An antibody Fv against a bacterial 4'-phosphopantetheinyl transferase domain

The binder covers a mostly helical patch, edged by loops and a strand, on a bacterial protein containing a 4'-phosphopantetheinyl transferase domain. Lysines, asparagines and serines lie there among a few hydrophobic side chains. All structures and outcomes here are computed, not measured.

Target: MEILGVGTDIEIINSFRAKPYDGHKVLYNKIFSKAEISYCLNKNDSYASFAGKFCAKEAVIKAFKHTNLFDIISVEIINNANGEPEAFTNGNKLHCFLSISHTNDQALAFCVAYA

Starting design: VH: EVQLQESGPSLVKPSQTLSLTCSVTGDSVTDYFWSWIRKFPGNKLEYMGYIDTAGSARYHPSLKSRISITRDTSKNQYYLQLNSVTTEDTATYYCARDDLEYWGQGTSVTVSS VL: DIVLTQSPATLSVTPGDSVSLSCRASQSIDRVLHWYQQKSHESPRLLIKYANKLESGIPSRFSGSGSGTDFTLSINSVETEDFGMYFCQQGYGNHWTFGGGTKLEIK

In silico complex, binder last:
Amino acid sequence: MEILGVGTDIEIINSFRAKPYDGHKVLYNKIFSKAEISYCLNKNDSYASFAGKFCAKEAVIKAFKHTNLFDIISVEIINNANGEPEAFTNGNKLHCFLSISHTNDQALAFCVAYA
Amino acid sequence: EVQLQESGPSLVKPSQTLSLTCSVTGDSVTDYFWSWIRKFPGNKLEYMGYIDTAGSARYHPSLKSRISITRDTSKNQYYLQLNSVTTEDTATYYCARDDLEYWGQGTSVTVSS
Amino acid sequence: DIVLTQSPATLSVTPGDSVSLSCRASQSIDRVLHWYQQKSHESPRLLIKYANKLESGIPSRFSGSGSGTDFTLSINSVETEDFGMYFCQQGYGNHWTFGGGTKLEIK
């Protein structure tokens, strides 16, 4: 297995709580896919989930710099049947390992792109 | 406020391509997700797919081989194209915004020889 | 596909009655279930998101409950404008699906 890149991102969850979805739909629609929004709004702490997805998208972009993957909306983070996050672009699964964590205050994601 | 209006042919022959337009006023097509839904005879609803703020589309897998959703930002419109139609595609077609909180009036399409 | 089964298919009531409409999912969809109303010759209207969150502008006589596989739309004291079709829709799975609908009609 060849490692092609790594990426990480950390975000303050309260940045998302301060701009809730219902009053900021245009902002969220520019960042998150419909599937990502539905997933996050179903969670008990929606904004920890949004921050986690955002971190994951940024980590993926950083890990895939060599592919000109620059648009955050075009990276989609979908959880599989086991609840594990996976990254997609244009419906195609990206070859990477991805992990998301958060505390009460911060979210973090780590991505390793492989061949 | 936001208004959606479907337009297109009411009759299409089998094997042809169905092309519909959704004209949007009150919102920009670049700011929201825009969906196509259809209602079959017998009151069955099917979610067909949507186009995102960047212009990328997602489709129901059963339609993926013959559906296309596109937009024209200068006209503030988005489009449905459904190839190789059969009589089973006879339905009322709706456009809708985002969480499906705003719908067009619907347009009735019959596929018949 | 996640199948949503609505029951009853038709419910005949007199204005003033209180009613409950059922939607059952073929697998757990957590709370990702939405309810729509469609009157004759009108477009669907979103009533409730995420099982129990009433959409802005919808009368408080409408309420929703449930999680997992069993969901209920309740209408307290049905009014004449409430007659029509009611659909549930799940947004949980890979592809979204609607229930077959319940027709609420005057007795």
């Amino acid at each position: 297995m060849e490692i092609l890149g790594v990426g990480t991102d950390i975000e303050i969850i309260n940045s998302f709580r301060a701009k809730p979805y219902d009053g900021h739909k245009v902002l969220y629609n520019k960042i998150f896919s419909k599937a990502e929004i539905s997933y996050c709004l179903n969670k008990n702490d929606s904004y920890a989930s949004f921050a986690g997805k955002f971190c994951a998208k940024e980590a993926v972009i950083k890990a895939f710099k060599h592919t000109n993957l620059f648009d955050i909306i075009s990276v989609e983070i979908i959880n599989n049947a086991n609840g594990e996050p996976e990254a997609f672009t244009n419906g195609n699964k990206l070859h990477c390992f991805l992990s998301i964590s958060h505390t009460n205050d911060q979210a973090l994601a780590f991505c390793v792109a492989y061949a | 406020e936001v208004q959606l209006q479907e337009s297109g042919p009411s009759l299409v022959k089998p094997s042809q391509t169905l092309s519909l337009t959704c004209s949007v006023t009150g919102d920009s097509v670049t700011d929201y997700f825009w969906s196509w839904i259809r209602k079959f005879p017998g009151n069955k609803l099917e979610y067909m797919g949507y186009i995102d703020t960047a212009g990328s589309a997602r489709y129901h897998p059963s339609l993926k081989s013959r559906i296309s959703i596109t937009r024209d930002t200068s006209k503030n419109q988005y489009y449905l194209q459904l190839n190789s139609v059969t009589t089973e595609d006879t339905a009322t077609y709706y456009c809708a915004r985002d969480d499906l909180e705003y719908w067009g009036q619907g347009t009735s399409v019959t596929v018949s020889s | 596909d996640i199948v949503l089964t609505q029951s009853p298919a038709t419910l005949s009531v007199t204005p003033g009655d209180s009613v409950s409409l059922s939607c059952r999912a073929s697998q757990s969809i957590d709370r990702v279930l939405h309810w729509y109303q469609q009157k004759s010759h009108e477009s669907p209207r979103l009533l409730i998101k995420y099982a129990n969150k009433l959409e802005s502008g919808i009368p408080s006589r409408f309420s929703g409950s449930g999680s997992g596989t069993d969901f209920t739309l309740s209408i307290n004291s049905v009014e004449t404008e409430d007659f029509g079709m009611y659909f549930c829709q799940q947004g949980y799975g890979n592809h979204w699906t609607f229930g077959g609908g319940t027709k609420l009609e005057i007795k």

Numbering runs sequentially along each chain, without an antibody scheme. Binder residues are marked heavy or light, and other numbered residues are the target's. The starting design is the first running best, and substitutions carry forward only when a mutant replaces it.

Problem: Is the heavy S56I, heavy R58Y mutant predicted to bind more tightly than the running best?

Solution: No, less tightly. In CDR-H2, heavy S56 grazes N90 and heavy R58 forms a salt bridge with E76. The mutant has no reliable pose, but tyrosine cannot supply that positive charge, which may explain the loss.

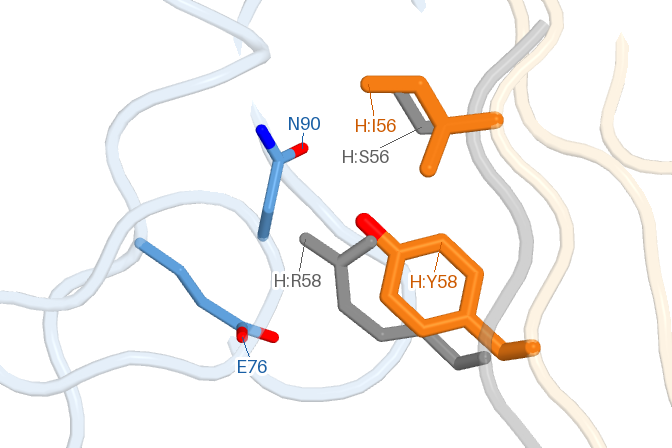
Heavy S56I and R58Y near E76 and N90, with old side chains gray, new ones orange and target residues blue. Each close-up shows one of several predicted models, with close polar atoms joined by dashes; the text follows the consensus of the predictions, so the two can differ.

Problem: With heavy Y32K and heavy D99S, is binding expected to be tighter or looser?

Solution: Much looser, by prediction. Heavy Y32 in CDR-H1 rests against V26, while heavy D99 in CDR-H3 hydrogen-bonds to Y21 and pairs with K25. The new pose is uncertain; adding a lysine and removing an acid plausibly suits this lysine-rich surface poorly.

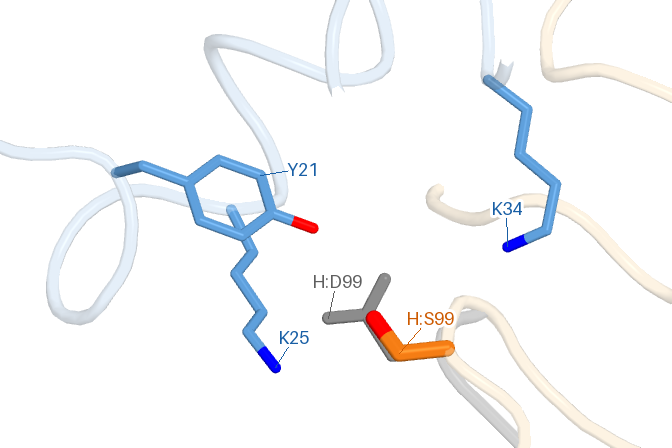
Heavy D99S, overlaid on the earlier pose, near Y21, K25 and K34.

Problem: Would heavy R58L with light Y50F outcompete the running best?

Solution: No, it is predicted to lose, and its placement is unclear. Phenylalanine keeps the ring that light Y50 in CDR-L2 lays against L41, so suspicion falls more on losing the bridge from heavy R58 to E76.

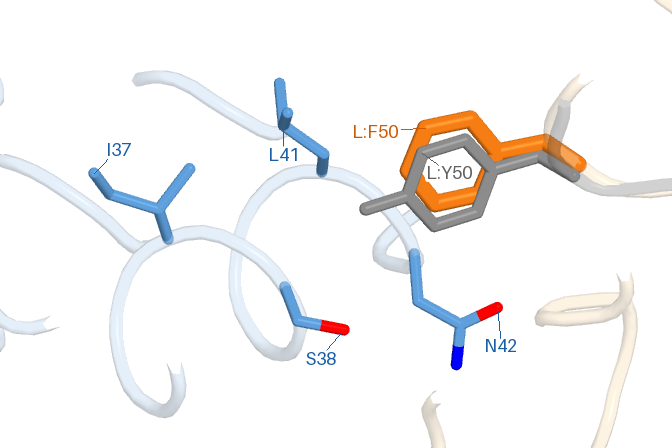
Light Y50F, overlaid on the earlier pose, near L41 and N42.

Problem: Does heavy Y50H with light Y50E tighten predicted binding?

Solution: No, it loosens it greatly. The heavy tyrosine, in CDR-H2, lies against K34, and the light one against L41. No dependable pose emerges, though the smaller, more polar histidine may cover the lysine's hydrocarbon stem less well.

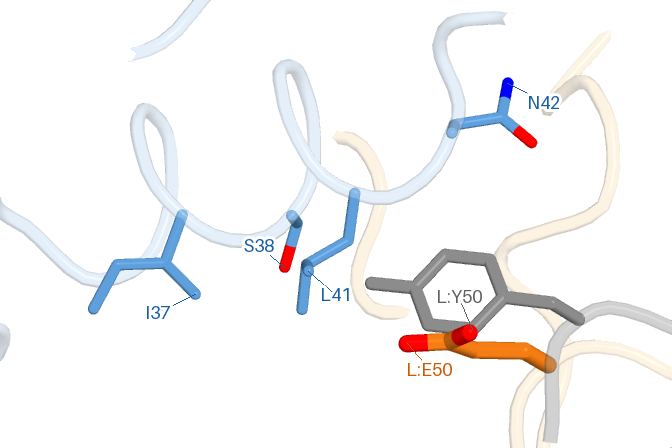
Light Y50E near I37, S38, L41 and N42.

Problem: Does heavy S56I with heavy D98E bind more tightly or more loosely in the model?

Solution: More loosely. Heavy D98 in CDR-H3 hydrogen-bonds to N29 and, through its backbone, to K34. Glutamate keeps the charge but may reach too far. Without a trustworthy pose, the isoleucine near N90 is equally suspect.

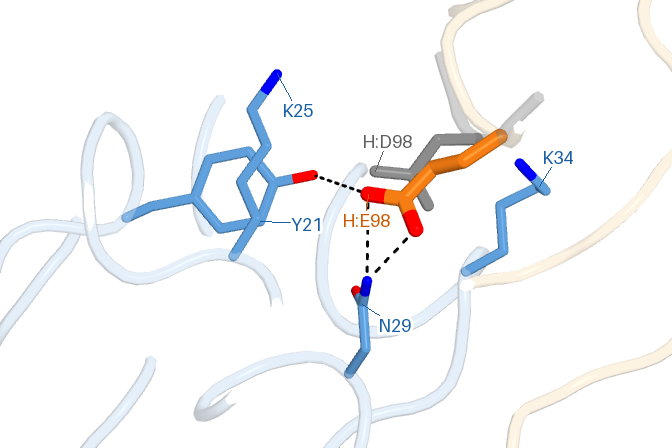
Heavy D98E near K25, N29 and K34.

Problem: Would the heavy T53L, light Y50T mutant win a contest for the target?

Solution: No, it is expected to lose badly. Heavy T53 in CDR-H2 nestles against N29 and hydrogen-bonds to its backbone, which leucine's side chain cannot do. The ring beside L41 also goes, and the pose is unresolved.

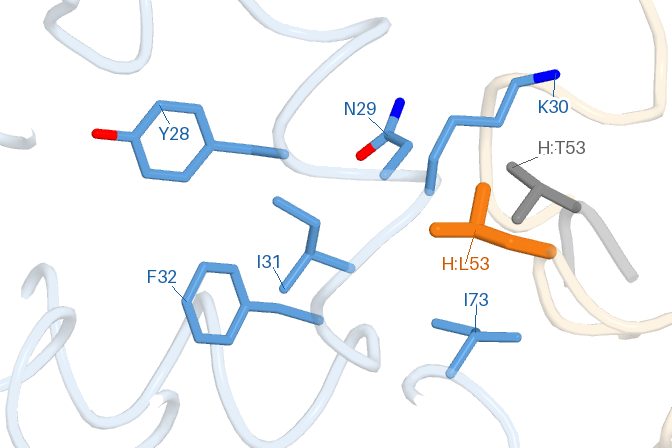
Heavy T53L, overlaid on the earlier pose, near N29 and K30.

Problem: Is heavy D31V with heavy F33Q predicted to grip more tightly?

Solution: No, far less tightly. In CDR-H1, heavy D31 touches V26, bonds through its backbone to N29 and pairs with K30. Heavy F33 spreads over N29, S33, K34 and I37. Losing both charge and ring probably undermines this loop, though the mutant cannot be placed reliably.

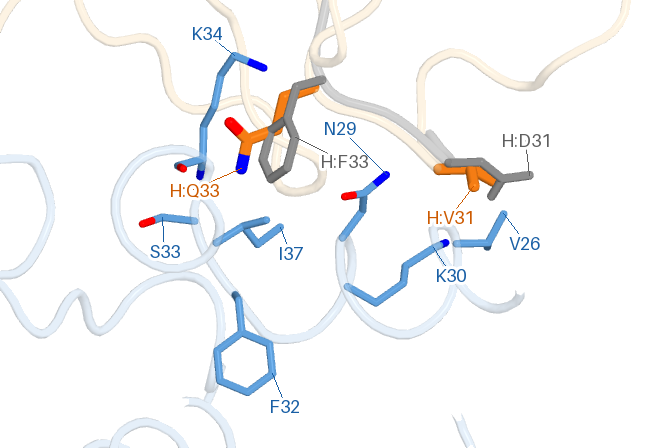
Heavy D31V and F33Q, overlaid on the earlier pose, near N29, K30, K34 and I37.

Problem: Which way does heavy D31N with heavy R58Y move computed binding?

Solution: Toward much looser binding, with no settled pose. Asparagine keeps aspartate's shape without its charge, so neither the K30 nor the E76 salt bridge is possible. Heavy R58Y costs less in its earlier pairing, hinting that the acid matters.

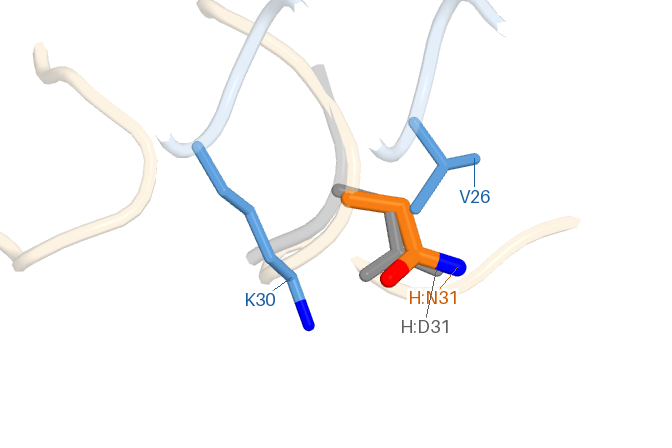
Heavy D31N near V26 and K30.

Problem: Would heavy S35R with heavy T53K displace the running best?

Solution: No, it is predicted to fall far behind. Heavy S35 in CDR-H1 just brushes K34, and heavy T53 bonds to the backbone of N29. The pose is doubtful, but long positive side chains could crowd this spot and repel the target's lysines.

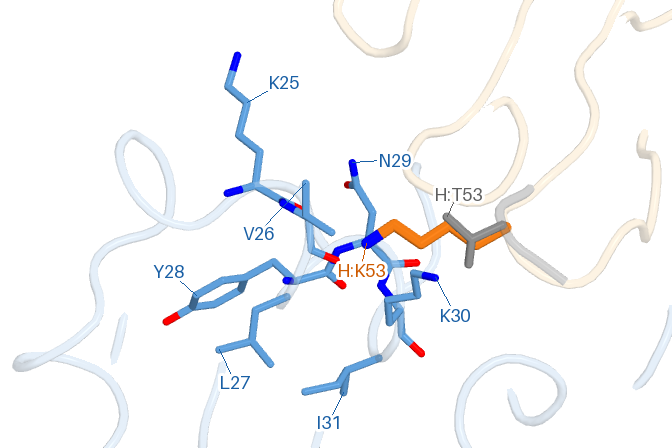
Heavy T53K, overlaid on the earlier pose, near N29 and K30.

Problem: Is the heavy D31K, light R31K mutant expected to bind more tightly?

Solution: No, much less tightly, and without a credible pose. Light R31 in CDR-L1 only skims N42, and lysine preserves its charge. Reversing the charge that faces K30 is the likelier cause.

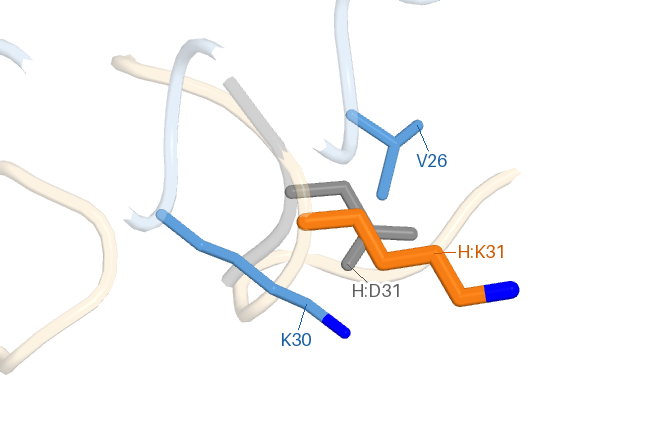
Heavy D31K near V26 and K30.

Problem: Does heavy S35R with heavy D52F give tighter or looser modelled binding?

Solution: Far looser. Heavy S35 and heavy D52, the latter in CDR-H2, make only glancing contact with K34 and I73 respectively. Both replacements are bulkier and may not fit, although no firm pose is available to show this.

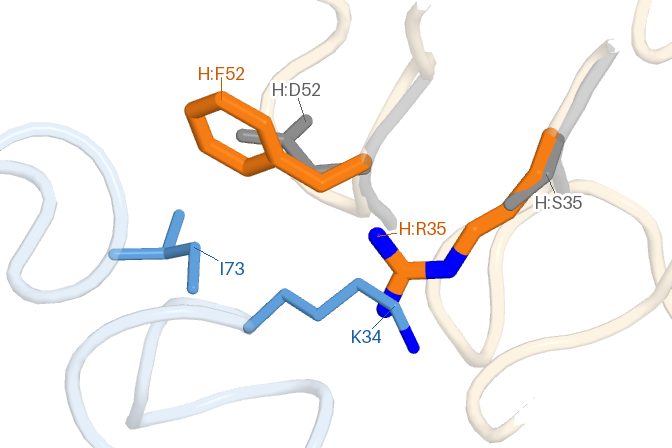
Heavy S35R and D52F, overlaid on the earlier pose, near K34 and I73.

Problem: Would heavy V29I with light W96Y outcompete the running best?

Solution: Yes, it is predicted to, and it becomes the running best. Heavy position 29 in CDR-H1 makes no lasting target contact either way. Light Y96 in CDR-L3 lies against K34, as the tryptophan does. Heavy D98 trades its hydrogen bonds to N29 and K34 for close contact and a salt bridge with K34, and framework heavy Y47 gains a hydrogen bond to that lysine. The smaller ring may let K34 settle among these partners, though neither substitution is tested alone.

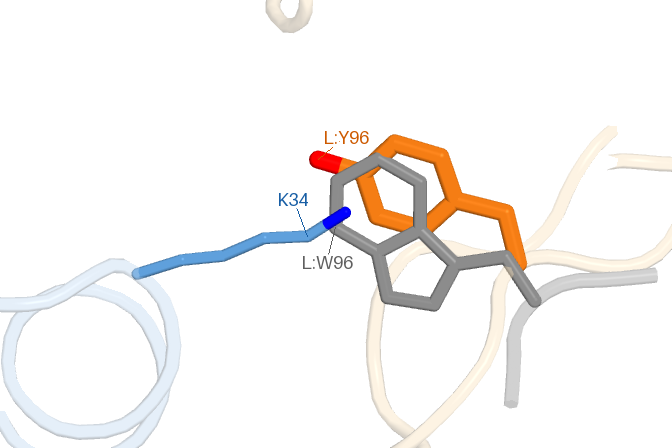
Light W96Y near K34, with the old binder overlaid on the new pose.

Problem: Does heavy Y50F with light Y92I bind more tightly, by prediction?

Solution: Yes, more tightly, and both substitutions carry forward. Heavy F50 still flanks K34, so the hydroxyl appears dispensable. In CDR-L3, light Y92 grazes S38 and N42, while isoleucine grazes only S38. The gain may come from a new hydrogen bond between the backbone of light N94 and K34.

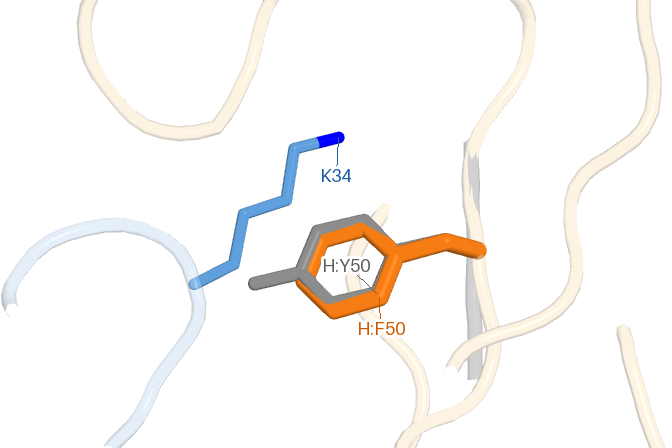
Heavy Y50F beside K34.

Problem: Is binding expected to tighten or loosen with light G91F and light N94Y?

Solution: It is expected to loosen sharply. These CDR-L3 positions give up their backbone hydrogen bonds to S38 and K34. Light F91 leans on S38, and light Y94 touches A35 and hydrogen-bonds to S33 and E76. Meanwhile K34 loses its bond to heavy Y47, and its salt bridge moves from heavy D98 to heavy D99. The new contacts apparently cannot repay this disturbance.

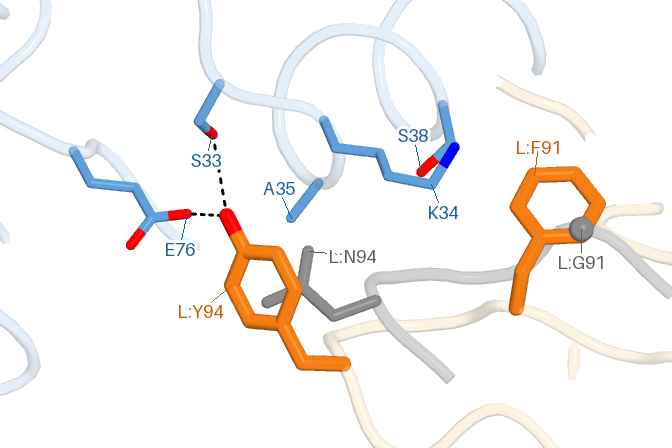
Light G91F and N94Y near S33, K34, S38 and E76.

Problem: Would heavy D99E with light D30N beat the running best to the target?

Solution: No, it would lose, according to the model. Heavy E99 keeps the K25 salt bridge and touches Y21, while light N30 in CDR-L1 stays against N42 but loses its hydrogen bond. Heavy D98 regains its bond to N29 and light Y96 bonds to K34, yet K34 parts from heavy D98 and heavy Y47, which may be the greater cost.

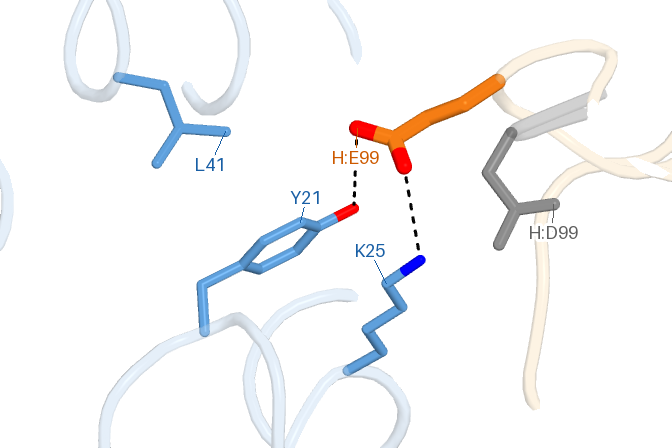
Heavy D99E near Y21, K25 and L41.

Problem: Is heavy A54G with light Y50N predicted to bind more tightly?

Solution: Yes, more tightly, making it the running best. Glycine in CDR-H2 loosens the contact with I73, and asparagine gives up a faint one with L41, so the direct contacts do not explain the gain. Elsewhere, light Y96 gains a hydrogen bond to K34, and heavy R97 no longer sits near the like-charged K25. These changes may outweigh losing the heavy E101 bridge to K25 and the light D30 bond to N42.

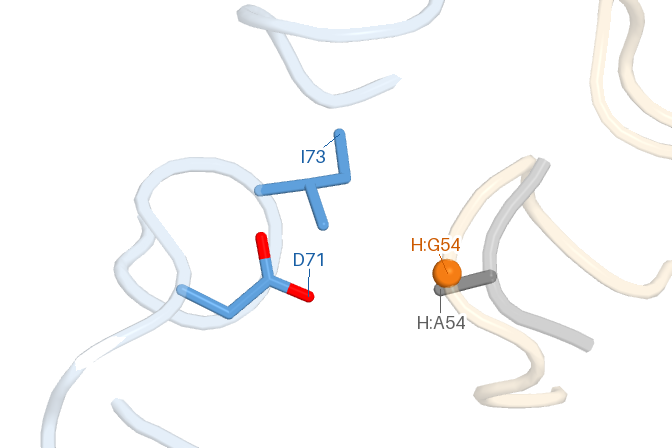
Heavy A54G near D71 and I73.

Problem: Does heavy F33R with heavy R58D make computed binding tighter or looser?

Solution: Much looser. Heavy R33 hydrogen-bonds to N29 and the backbone of F32, but loses the ring's contact with I37 and brings positive charge against K34. Heavy D58 loses the E76 salt bridge and finds no lasting partner. Either change could be responsible.

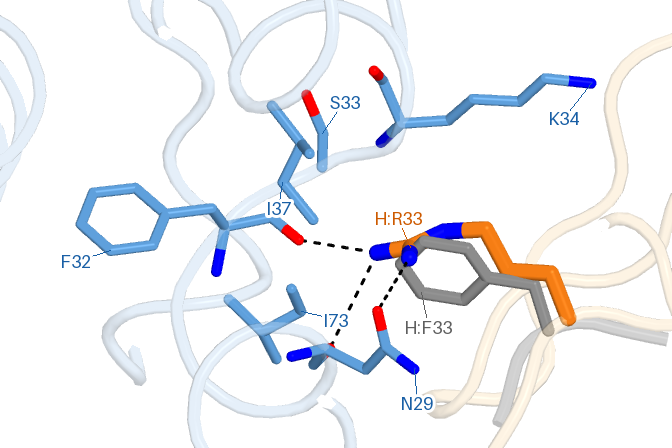
Heavy F33R near N29, F32, K34 and I37.

Problem: Would heavy Y32H with heavy D99W outcompete the running best?

Solution: No, it is predicted to lose heavily. Heavy H32 leaves V26 and merely brushes N29. Heavy D99 only grazes K25 in the running best, whereas tryptophan bonds to Y21 and presses against K34, I37 and S38. The binder shifts, losing the heavy D98 bridge to K34 and the light G93 backbone bond to S38, perhaps because the large ring intrudes.

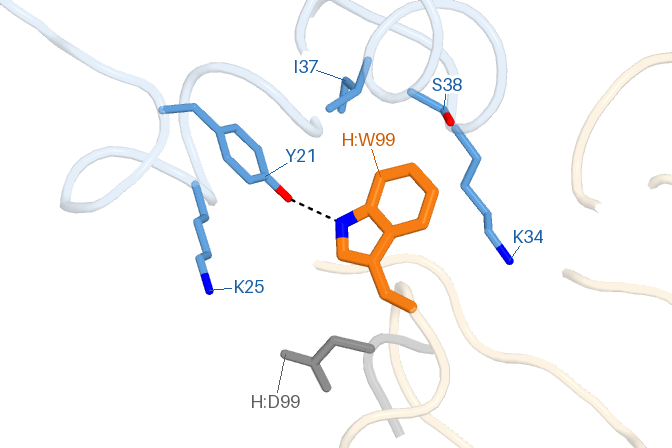
Heavy D99W near Y21, K34, I37 and S38.

The best design overall carries heavy V29I, Y50F and A54G with light Y50N, Y92I and W96Y. It is predicted to bind far better than the start, and its interface is modelled with confidence.

Final design: VH: EVQLQESGPSLVKPSQTLSLTCSVTGDSITDYFWSWIRKFPGNKLEYMGFIDTGGSARYHPSLKSRISITRDTSKNQYYLQLNSVTTEDTATYYCARDDLEYWGQGTSVTVSS VL: DIVLTQSPATLSVTPGDSVSLSCRASQSIDRVLHWYQQKSHESPRLLIKNANKLESGIPSRFSGSGSGTDFTLSINSVETEDFGMYFCQQGIGNHYTFGGGTKLEIK

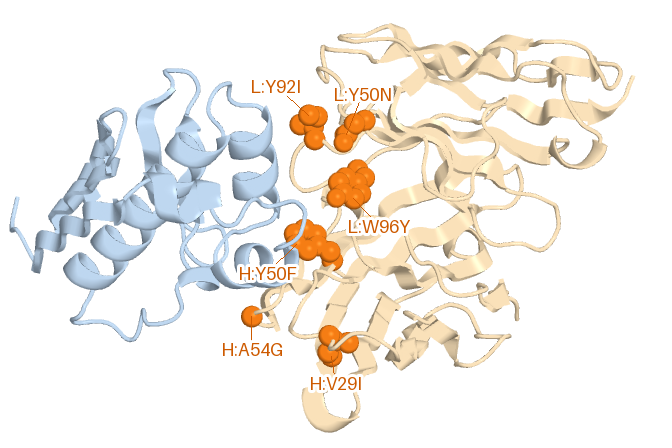
The final complex, with the target pale blue, the binder pale orange and side chains that differ from the start as orange spheres.

The predictions favor a binder built around the target's K34. Aromatic rings at heavy F33, heavy F50 and light Y96 flank it, heavy D98 supplies a short acid, and heavy Y47, light Y96 and the backbone of light N94 provide hydrogen bonds. Around this center, they favor an acid at heavy 31 for K30, arginine at heavy 58 for E76, tyrosine at heavy 32 against V26, threonine at heavy 53 for the backbone of N29, and a CDR-L3 backbone within bonding reach of S38. Contact with L41 and salt bridges to K25 appear dispensable.

Because the substitutions come in pairs, single-position lessons remain inferences. With that caution, the predictions argue against new positive charge near the target's lysines, against bulk at heavy 35, heavy 99 or light 91, and against new contacts that cost K34 its salt bridge with heavy D98.